# Designing a nanobody against a bacterial histidine kinase

Target, a bacterial histidine kinase (possibly a single domain): MYEDRQGNIWFSSEGYGVYRYDGSSLRNYSTKQGLGVLAVQTIHQDREGRMWFGGGGGLYRLEGDTMKQVERNGPWR

Starting nanobody (numbered sequentially along the chain, as is the target): QVQLQESGGGLVQAGGSLRLSCAVSGITFSLLNLYWYRQAPGKQRELVAIIITNGLPIYADSAKGRFTISRDNTKNTVYLQMDNLKPEDTAVYYCNAERNFRDYWGQGTQVTVSS

This is the structural model for those sequences.
Amino acid sequence: MYEDRQGNIWFSSEGYGVYRYDGSSLRNYSTKQGLGVLAVQTIHQDREGRMWFGGGGGLYRLEGDTMKQVERNGPWR
Amino acid sequence: QVQLQESGGGLVQAGGSLRLSCAVSGITFSLLNLYWYRQAPGKQRELVAIIITNGLPIYADSAKGRFTISRDNTKNTVYLQMDNLKPEDTAVYYCNAERNFRDYWGQGTQVTVSS
């Protein structure tokens, strides 16, 4: 479970991806939103406010309403 | 070994109430985030409610205003009070416990709401 700087609470349930609770609404991010990890094992907000999600299946960043897989050494260096 | 045992399901008329219980053993209960899920025939399993370690309840839209999740750390039990039940609430209800991104599941309890 992770509380971001905006007061959202993020939590995971294995097989269901991650949930975001903003104090009134609950949103789910699963494979349908591009989250390709089998189980989320880490949740973090960076200094720019971007949300990151990690697990055995890779590293993902929330961009708008979708999760994008991030390559550490991709061609866009 | 961690065990989750749901109980309290059954047949109820529309407008009625049920209280589900999930007793947890084999793990420190106070450290768990606790979830209720349900799965209706022909549908995907969906989240109903969550109660986190500090006792904050969080509800899916389908449950707001009608369902109440609670926990009793002295009895190692999480509850789902379901009021004003509707036929669309008919499902198998599952208890799920989470600690450090590790999940444990019960076997489910059937709730049937007749019109």
């Amino acid at each position: 479970m992770y509380e971001d700087r905006q007061g959202n609470i993020w939590f995971s349930s294995e097989g269901y991806g991650v949930y975001r609770y903003d104090g009134s609404s609950l949103r789910n991010y699963s494979t349908k939103q591009g989250l390709g990890v089998l189980a989320v094992q880490t949740i973090h907000q960076d200094r720019e406010g971007r949300m990151w999600f990690g697990g055995g299946g890779g590293l993902y960043r929330l961009e708008g309403d979708t999760m994008k897989q991030v390559e550490r050494n991709g061609p866009w260096r | 070994q961690v065990q989750l045992q749901e109980s309290g399901g059954g047949l109820v008329q529309a407008g009625g109430s049920l209280r589900l219980s999930c007793a947890v053993s084999g793990i420190t209960f106070s450290l768990l985030n606790l979830y209720w899920y349900r799965q209706a025939p022909g549908k995907q399993r969906e989240l109903v409610a969550i109660i986190i370690t500090n006792g904050l309840p969080i509800y899916a839209d389908s449950a707001k205003g009608r369902f109440t999740i609670s926990r009793d750390n002295t009895k190692n039990t999480v509850y789902l009070q379901m009021d004003n039940l509707k036929p669309e609430d008919t499902a198998v209800y599952y208890c799920n416990a989470e600690r450090n991104f590790r999940d444990y599941w019960g076997q489910g309890t059937q709730v049937t709401v007749s019109s």

All structures and binding effects described here are predicted by computation, not measured in a laboratory.

## Variant 1

Problem: Starting from this parent sequence, does Ile50Leu/Ile52Tyr/Ile58Leu favour predicted binding or disfavour it?

Solution: It disfavours it. In the parent's CDR2, Ile50 rests on target Phe11, Ile52 on target Met1, and Ile58 on target Phe11, Tyr21 and Leu26. The variant has no reliable modelled placement. All three replacements can pack against nonpolar surfaces, so shape may be the difficulty.

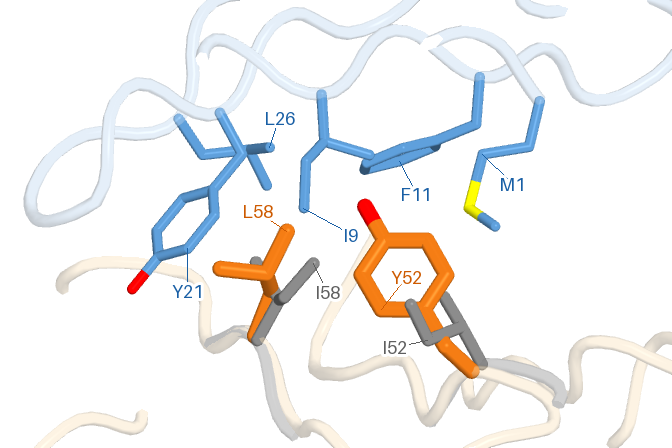
Ile52Tyr and Ile58Leu overlaid on the parent's pose, with old side chains gray, new ones orange, and target residues, including Met1, Phe11 and Tyr21, blue. Here and below, any dashes link polar atoms that lie close in one sampled model; the text goes by what most predictions agree on, which may be fewer bonds.

## Variant 2

Problem: Is the Asp103His variant predicted to be worse at binding than the parent sequence?

Solution: No, it is predicted to be better. Asp103 in CDR3 hydrogen-bonds to the backbone of target Glu14 but brings two negative charges together. Histidine still packs against Glu14 and hydrogen-bonds to target Ser12, probably relieving the repulsion while remaining polar. This variant becomes the parent sequence.

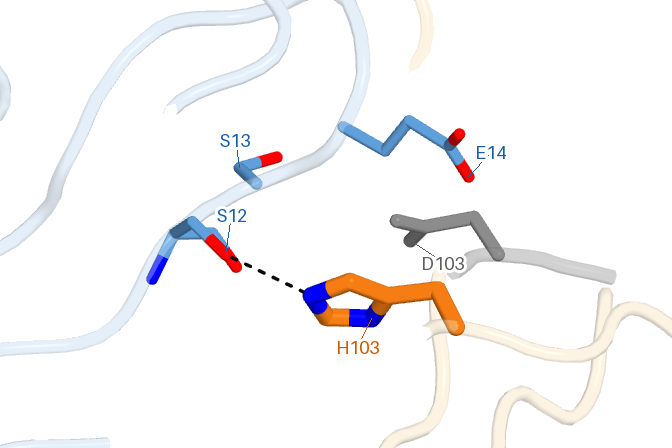
Asp103His beside target Ser12, Ser13 and Glu14.

## Variant 3

Problem: Could you tell me whether Leu56Met/Phe101Tyr loses or gains predicted affinity?

Solution: It gains predicted affinity. At CDR3 position 101, tyrosine keeps phenylalanine's packing on target Gln41, Thr42 and Ile43, gives up target Met1, and adds a hydrogen bond to the Ile43 backbone. Binder Ile52 and Ile58 also gain contact with target Phe11. CDR2 position 56 only grazes target Ile9 either way, so the new hydroxyl is the likelier cause, though it is not tested alone. Both mutations are carried forward.

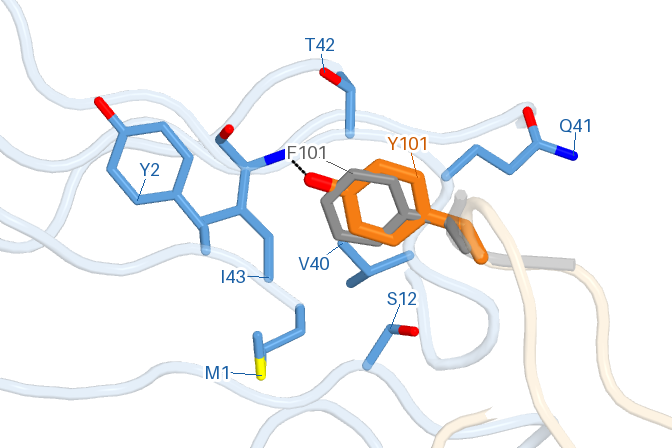
Phe101Tyr with target Gln41, Thr42 and Ile43.

## Variant 4

Problem: Is Ile50Thr/Ile58Val/Glu98Asp likely to hurt the interaction with the target?

Solution: Yes, it is predicted to hurt it badly. Thr50 still touches target Phe11, but the shorter Val58 keeps only target Tyr21, losing Phe11 and Leu26. CDR3 position 98 is marginal before and after. Smaller or more polar CDR2 side chains probably cover this hydrophobic patch poorly.

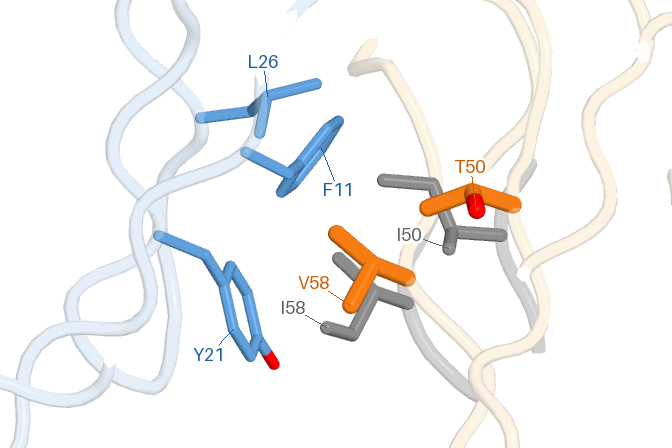
Ile58Val and Ile50Thr with target Phe11, Tyr21 and Leu26.

## Variant 5

Problem: Does Asn33Tyr/Tyr35Phe/Tyr101Arg favour binding or disfavour it?

Solution: The prediction strongly disfavours it. In the parent's CDR1, Asn33 brushes target Met1 and Tyr35 lies against target Phe11. Arginine also replaces the ring at target Gln41 to Ile43 with a flexible, charged chain. No dependable pose emerges to show which change matters.

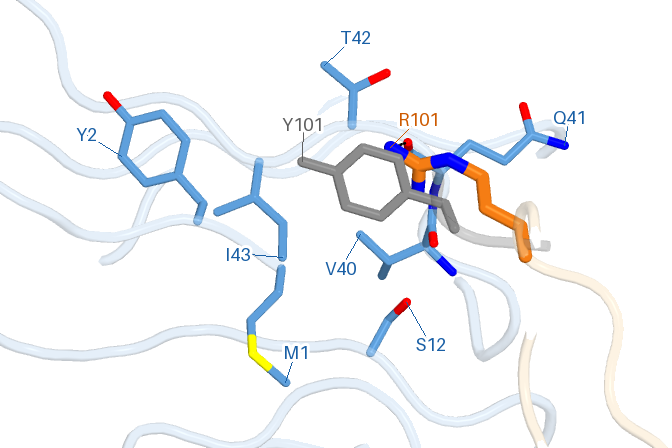
Tyr101Arg near target Gln41, Thr42 and Ile43.

## Variant 6

Problem: Is the Ile50Val/Ile58Met variant expected to bind worse than the parent sequence?

Solution: Yes, much worse. Val50 stays on target Phe11, but Met58 leaves it, retaining target Tyr21 and Leu26. Binder Ile52 also loses Phe11, and binder Tyr101 loses its backbone hydrogen bond. Hydrophobic character alone seems insufficient in CDR2.

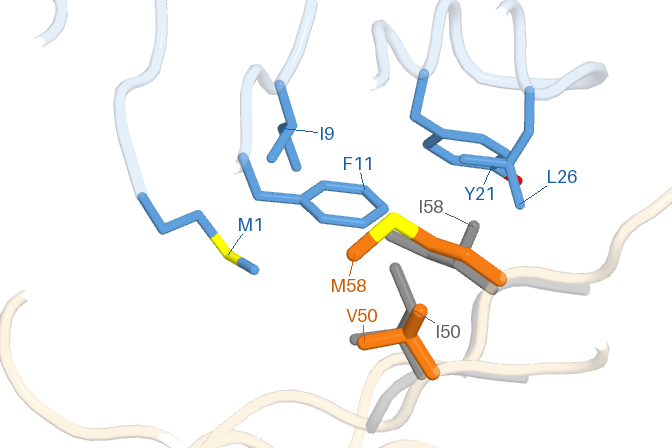
Ile58Met and Ile50Val with target Phe11, Tyr21 and Leu26.

## Variant 7

Problem: Does Ile52Leu lose or gain predicted affinity?

Solution: It loses a great deal. Ile52 bridges target Met1 and Phe11, whereas leucine reaches only Met1, and binder Ile58 slips off Phe11 too. These side chains are isomers, which suggests that isoleucine's branch close to the backbone matters for the fit.

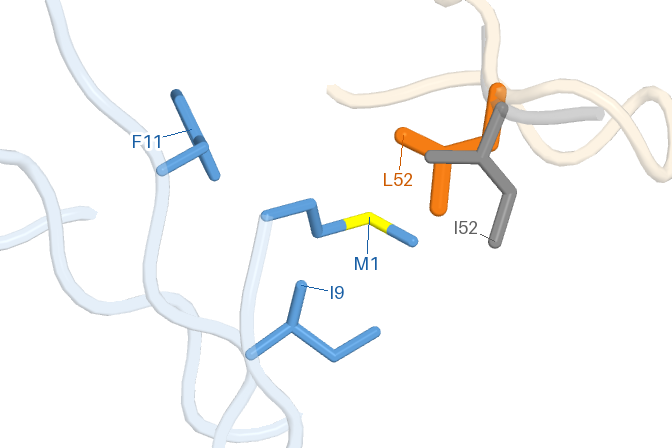
Ile52Leu with target Met1, Ile9 and Phe11.

## Variant 8

Problem: Is Tyr59Asn/Glu98Phe/Tyr101Ala likely to harm the interaction?

Solution: Yes, severe harm is predicted. Binder Tyr59 and Glu98 only skim target Leu26 and Met1, respectively, while Tyr101 is closely engaged. Alanine lacks both its ring and its hydroxyl, a plausible cause, but the variant's placement is too uncertain to check.

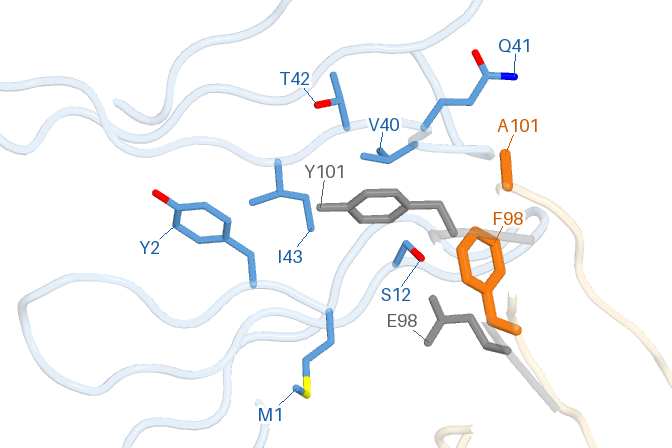
Tyr101Ala and Glu98Phe overlaid on the parent's pose, with target Met1 and Gln41 to Ile43.

## Variant 9

Problem: Does Tyr35Phe/Tyr101Leu favour predicted binding or disfavour it?

Solution: It strongly disfavours it. Phe35 still packs on target Phe11, and Leu101 on target Gln41, Thr42 and Ile43. However, the hydrogen bond to the Ile43 backbone disappears, as does binder Ile52's contact with Phe11. Nonpolar packing at 101 apparently cannot replace tyrosine, although the hydroxyl removed at 35 may matter too.

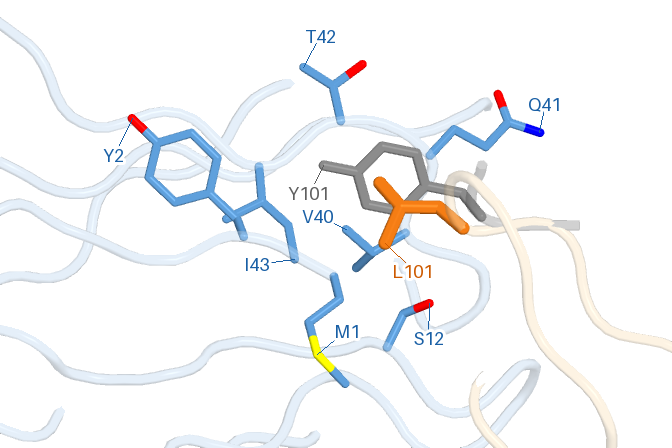
Tyr101Leu with target Gln41, Thr42 and Ile43.

## Variant 10

Problem: Is the Asn33Leu/Ile52Leu/Tyr101Gly variant predicted to bind worse than the parent sequence?

Solution: Yes, far worse. Leu33 makes fuller contact with target Met1, but Leu52 keeps only target Phe11, and Gly101 has no lasting contact. Binder His103 also loses its hydrogen bond to target Ser12. Ile52Leu is harmful alone, so this result says little about Leu33.

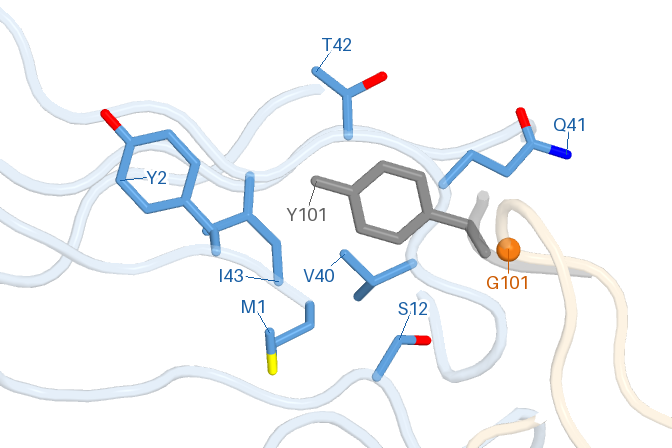
Tyr101Gly near target Gln41, Thr42 and Ile43.

## Variant 11

Problem: Could you tell me whether Asn33Leu/Leu34Phe/Arg99Lys loses or gains affinity?

Solution: It is predicted to gain affinity. Where Asn33 only brushes target Met1, leucine packs on both Met1 and Phe11, plausibly extending the hydrophobic contact into CDR1. Binder Glu98 gains a hydrogen bond to target Ser12, while binder His103 loses one to that residue's backbone. Positions 34 and 99 make no persistent contact but could act indirectly. All three mutations enter the parent sequence.

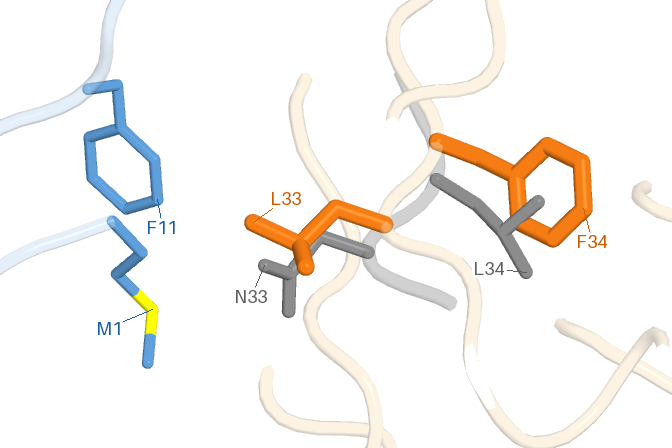
Asn33Leu and Leu34Phe with target Met1 and Phe11.

## Variant 12

Problem: Is Tyr35Asn/Tyr101Ser likely to hurt the interaction?

Solution: Yes, greatly, according to the prediction. In the current parent, Tyr35 packs on target Phe11 and hydrogen-bonds to the target Ser12 backbone, while Tyr101 spans target Ser12 and Gln41 to Ile43. The variant finds no convincing pose. Small polar side chains probably lack the reach and surface of these rings.

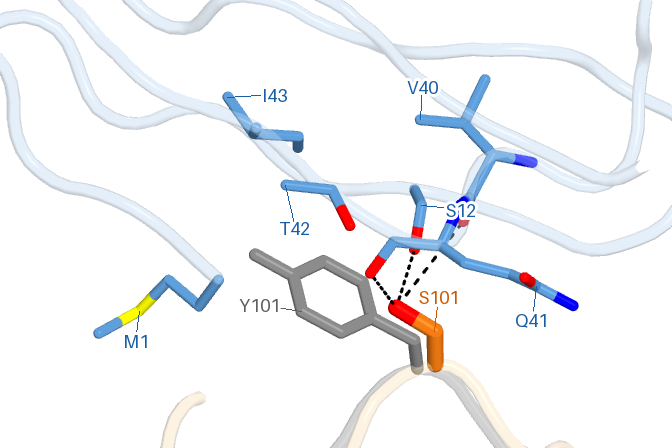
Tyr101Ser near target Ser12 and Gln41 to Ile43.

## Variant 13

Problem: Does Leu33Phe/Ile50Val/Met56Asn favour binding or disfavour it?

Solution: It strongly disfavours predicted binding. Phe33 keeps target Met1 but loses target Phe11, Val50 keeps Phe11 but loses target Leu26, and Asn56 drops a faint contact with target Ile9. Binder Ile52 and Ile58 also leave Phe11, suggesting that the cluster loosens as a whole.

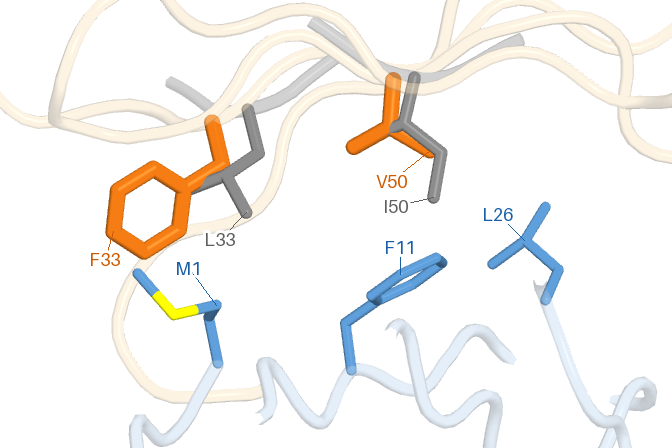
Ile50Val and Leu33Phe with target Met1, Phe11 and Leu26.

## Variant 14

Problem: Is the Ile58Phe/Tyr101Ile variant expected to bind worse than the parent sequence?

Solution: Yes, much worse. Phenylalanine may be too bulky where Ile58 fits among target Phe11, Tyr21 and Leu26, and Ile101 has no hydroxyl to offer the target Ile43 backbone. Without a trustworthy pose, both explanations remain tentative.

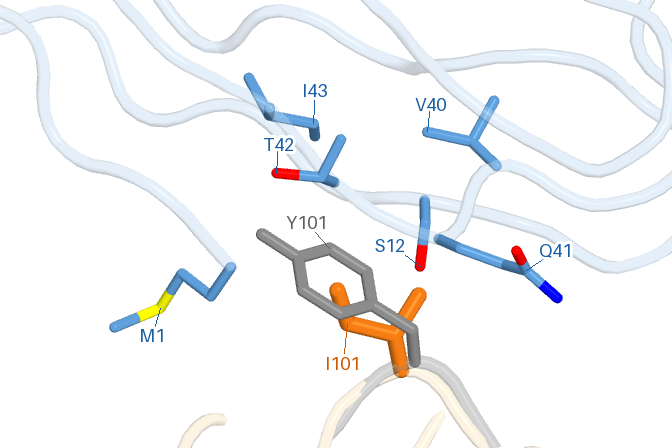
Tyr101Ile overlaid on the parent's pose, with target Ser12 and Gln41 to Ile43.

## Variant 15

Problem: Does Tyr35Gln/Ile50Phe lose or gain predicted affinity?

Solution: It loses heavily. Gln35 preserves both the packing on target Phe11 and the bond to the target Ser12 backbone. Phe50 keeps Phe11 but trades target Leu26 for Met1, and binder Ile52 and Ile58 lose Phe11. The larger ring may crowd out its neighbours.

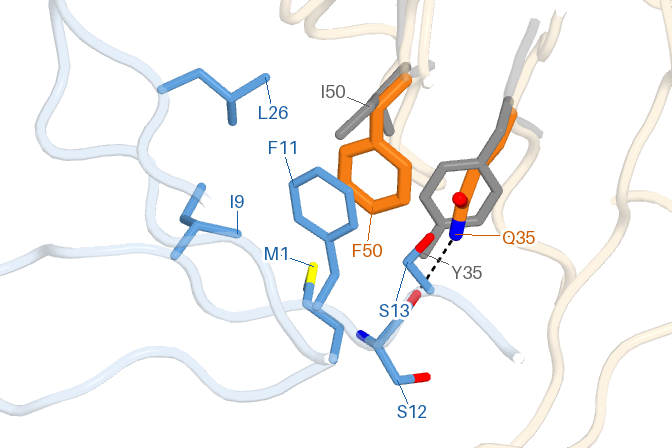
Ile50Phe and Tyr35Gln with target Met1, Phe11, Ser12 and Leu26.

## Variant 16

Problem: Is Leu33Asn/Tyr101Phe likely to hurt the interaction?

Solution: Yes, a large loss is predicted. Both positions revert to their starting residues. Asn33 holds target Met1 but not Phe11. Phe101 still packs on target Gln41 to Ile43, but exchanges target Ser12 for Met1 and loses the backbone hydrogen bond. This supports roles for both leucine and the hydroxyl without separating them.

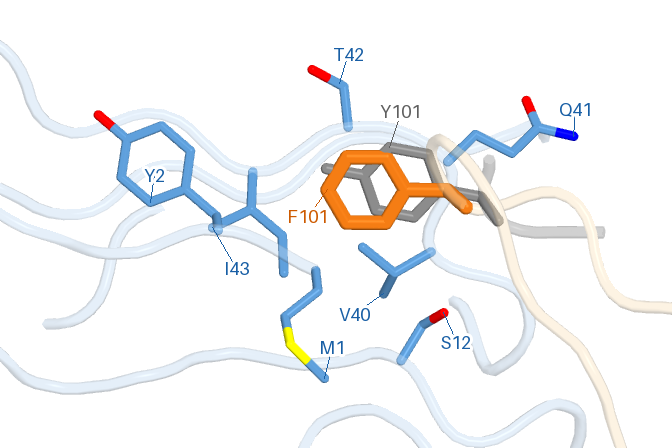
Tyr101Phe with target Met1, Ser12 and Gln41 to Ile43.

## Variant 17

Problem: Does Met56Gln/Tyr101Gly/His103Phe favour predicted binding or disfavour it?

Solution: It disfavours it. Gly101 forfeits tyrosine's contacts, and Phe103 packs on target Ser13 and Glu14 but cannot keep histidine's hydrogen bond to target Ser12. Position 56 grazes target Tyr21 instead of Ile9. The contacts do not explain why this loss is milder than for other replacements of Tyr101.

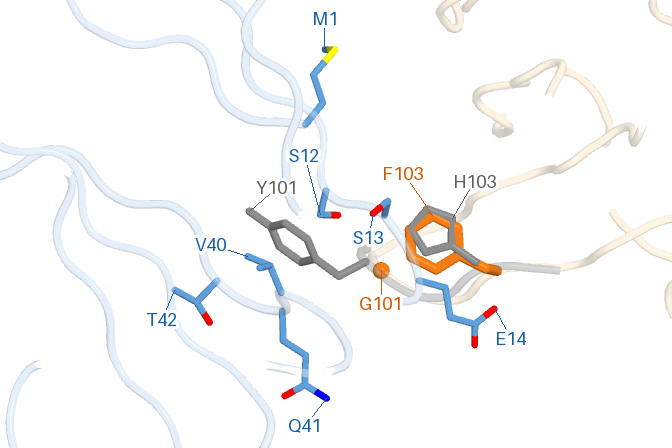
Tyr101Gly and His103Phe with target Ser12 to Glu14, Gln41 and Thr42.

## Variant 18

Problem: Is the Tyr101Val variant predicted to bind worse than the parent sequence?

Solution: Yes, far worse. Valine touches only target Gln41, giving up Ser12, Thr42 and Ile43, including the backbone bond. Binder Glu98 and His103 also lose their hydrogen bonds to target Ser12. This single mutation suggests that Tyr101 steadies the surrounding CDR3 loop as well as making its own contacts.

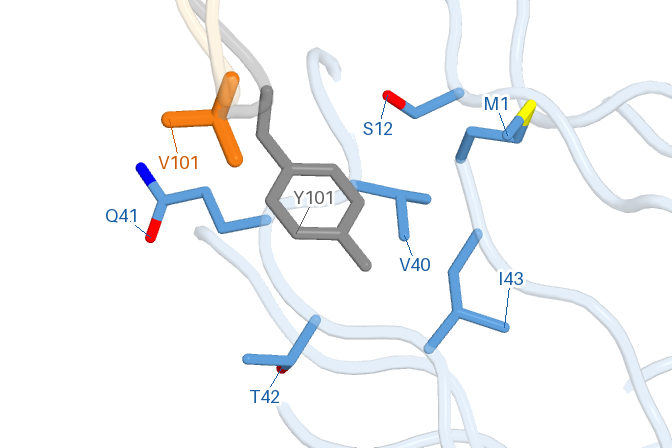
Tyr101Val with target Ser12 and Gln41 to Ile43.

## The resulting design

The best design is variant 11, carrying Asn33Leu/Leu34Phe/Leu56Met/Arg99Lys/Phe101Tyr/Asp103His. It is predicted to bind far better than the starting nanobody, with moderate confidence in the modelled interface.

Final sequence: QVQLQESGGGLVQAGGSLRLSCAVSGITFSLLLFYWYRQAPGKQRELVAIIITNGMPIYADSAKGRFTISRDNTKNTVYLQMDNLKPEDTAVYYCNAEKNYRHYWGQGTQVTVSS

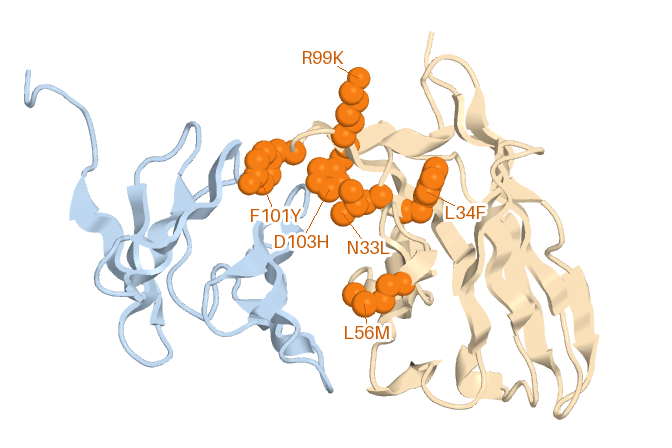
The whole final complex, with the target pale blue, the binder pale orange, and side chains that differ from the start as orange spheres.

## What this target wants from a binder

The predictions favour a closely fitted hydrophobic cluster around target Phe11, extending to Met1, Tyr21 and Leu26. Leucine at binder position 33 and isoleucine at 50, 52 and 58 supply it, beside Tyr35, which also bonds to the target Ser12 backbone. Every variant altering these isoleucines fares worse, though only Ile52Leu is tested alone.

In CDR3, the predictions favour tyrosine at 101, with its ring against target Gln41 to Ile43 and a hydrogen bond to the Ile43 backbone. They also favour histidine at 103, which joins binder Glu98 in bonding to target Ser12. Framework Arg45 and Trp105 pack on target Tyr16, and Leu47 on target Tyr19, but these positions are untested.

The models argue against a negative charge at 103 beside target Glu14, against replacing Tyr35 or Tyr101, and against assuming that one hydrophobic side chain can stand in for another around target Phe11.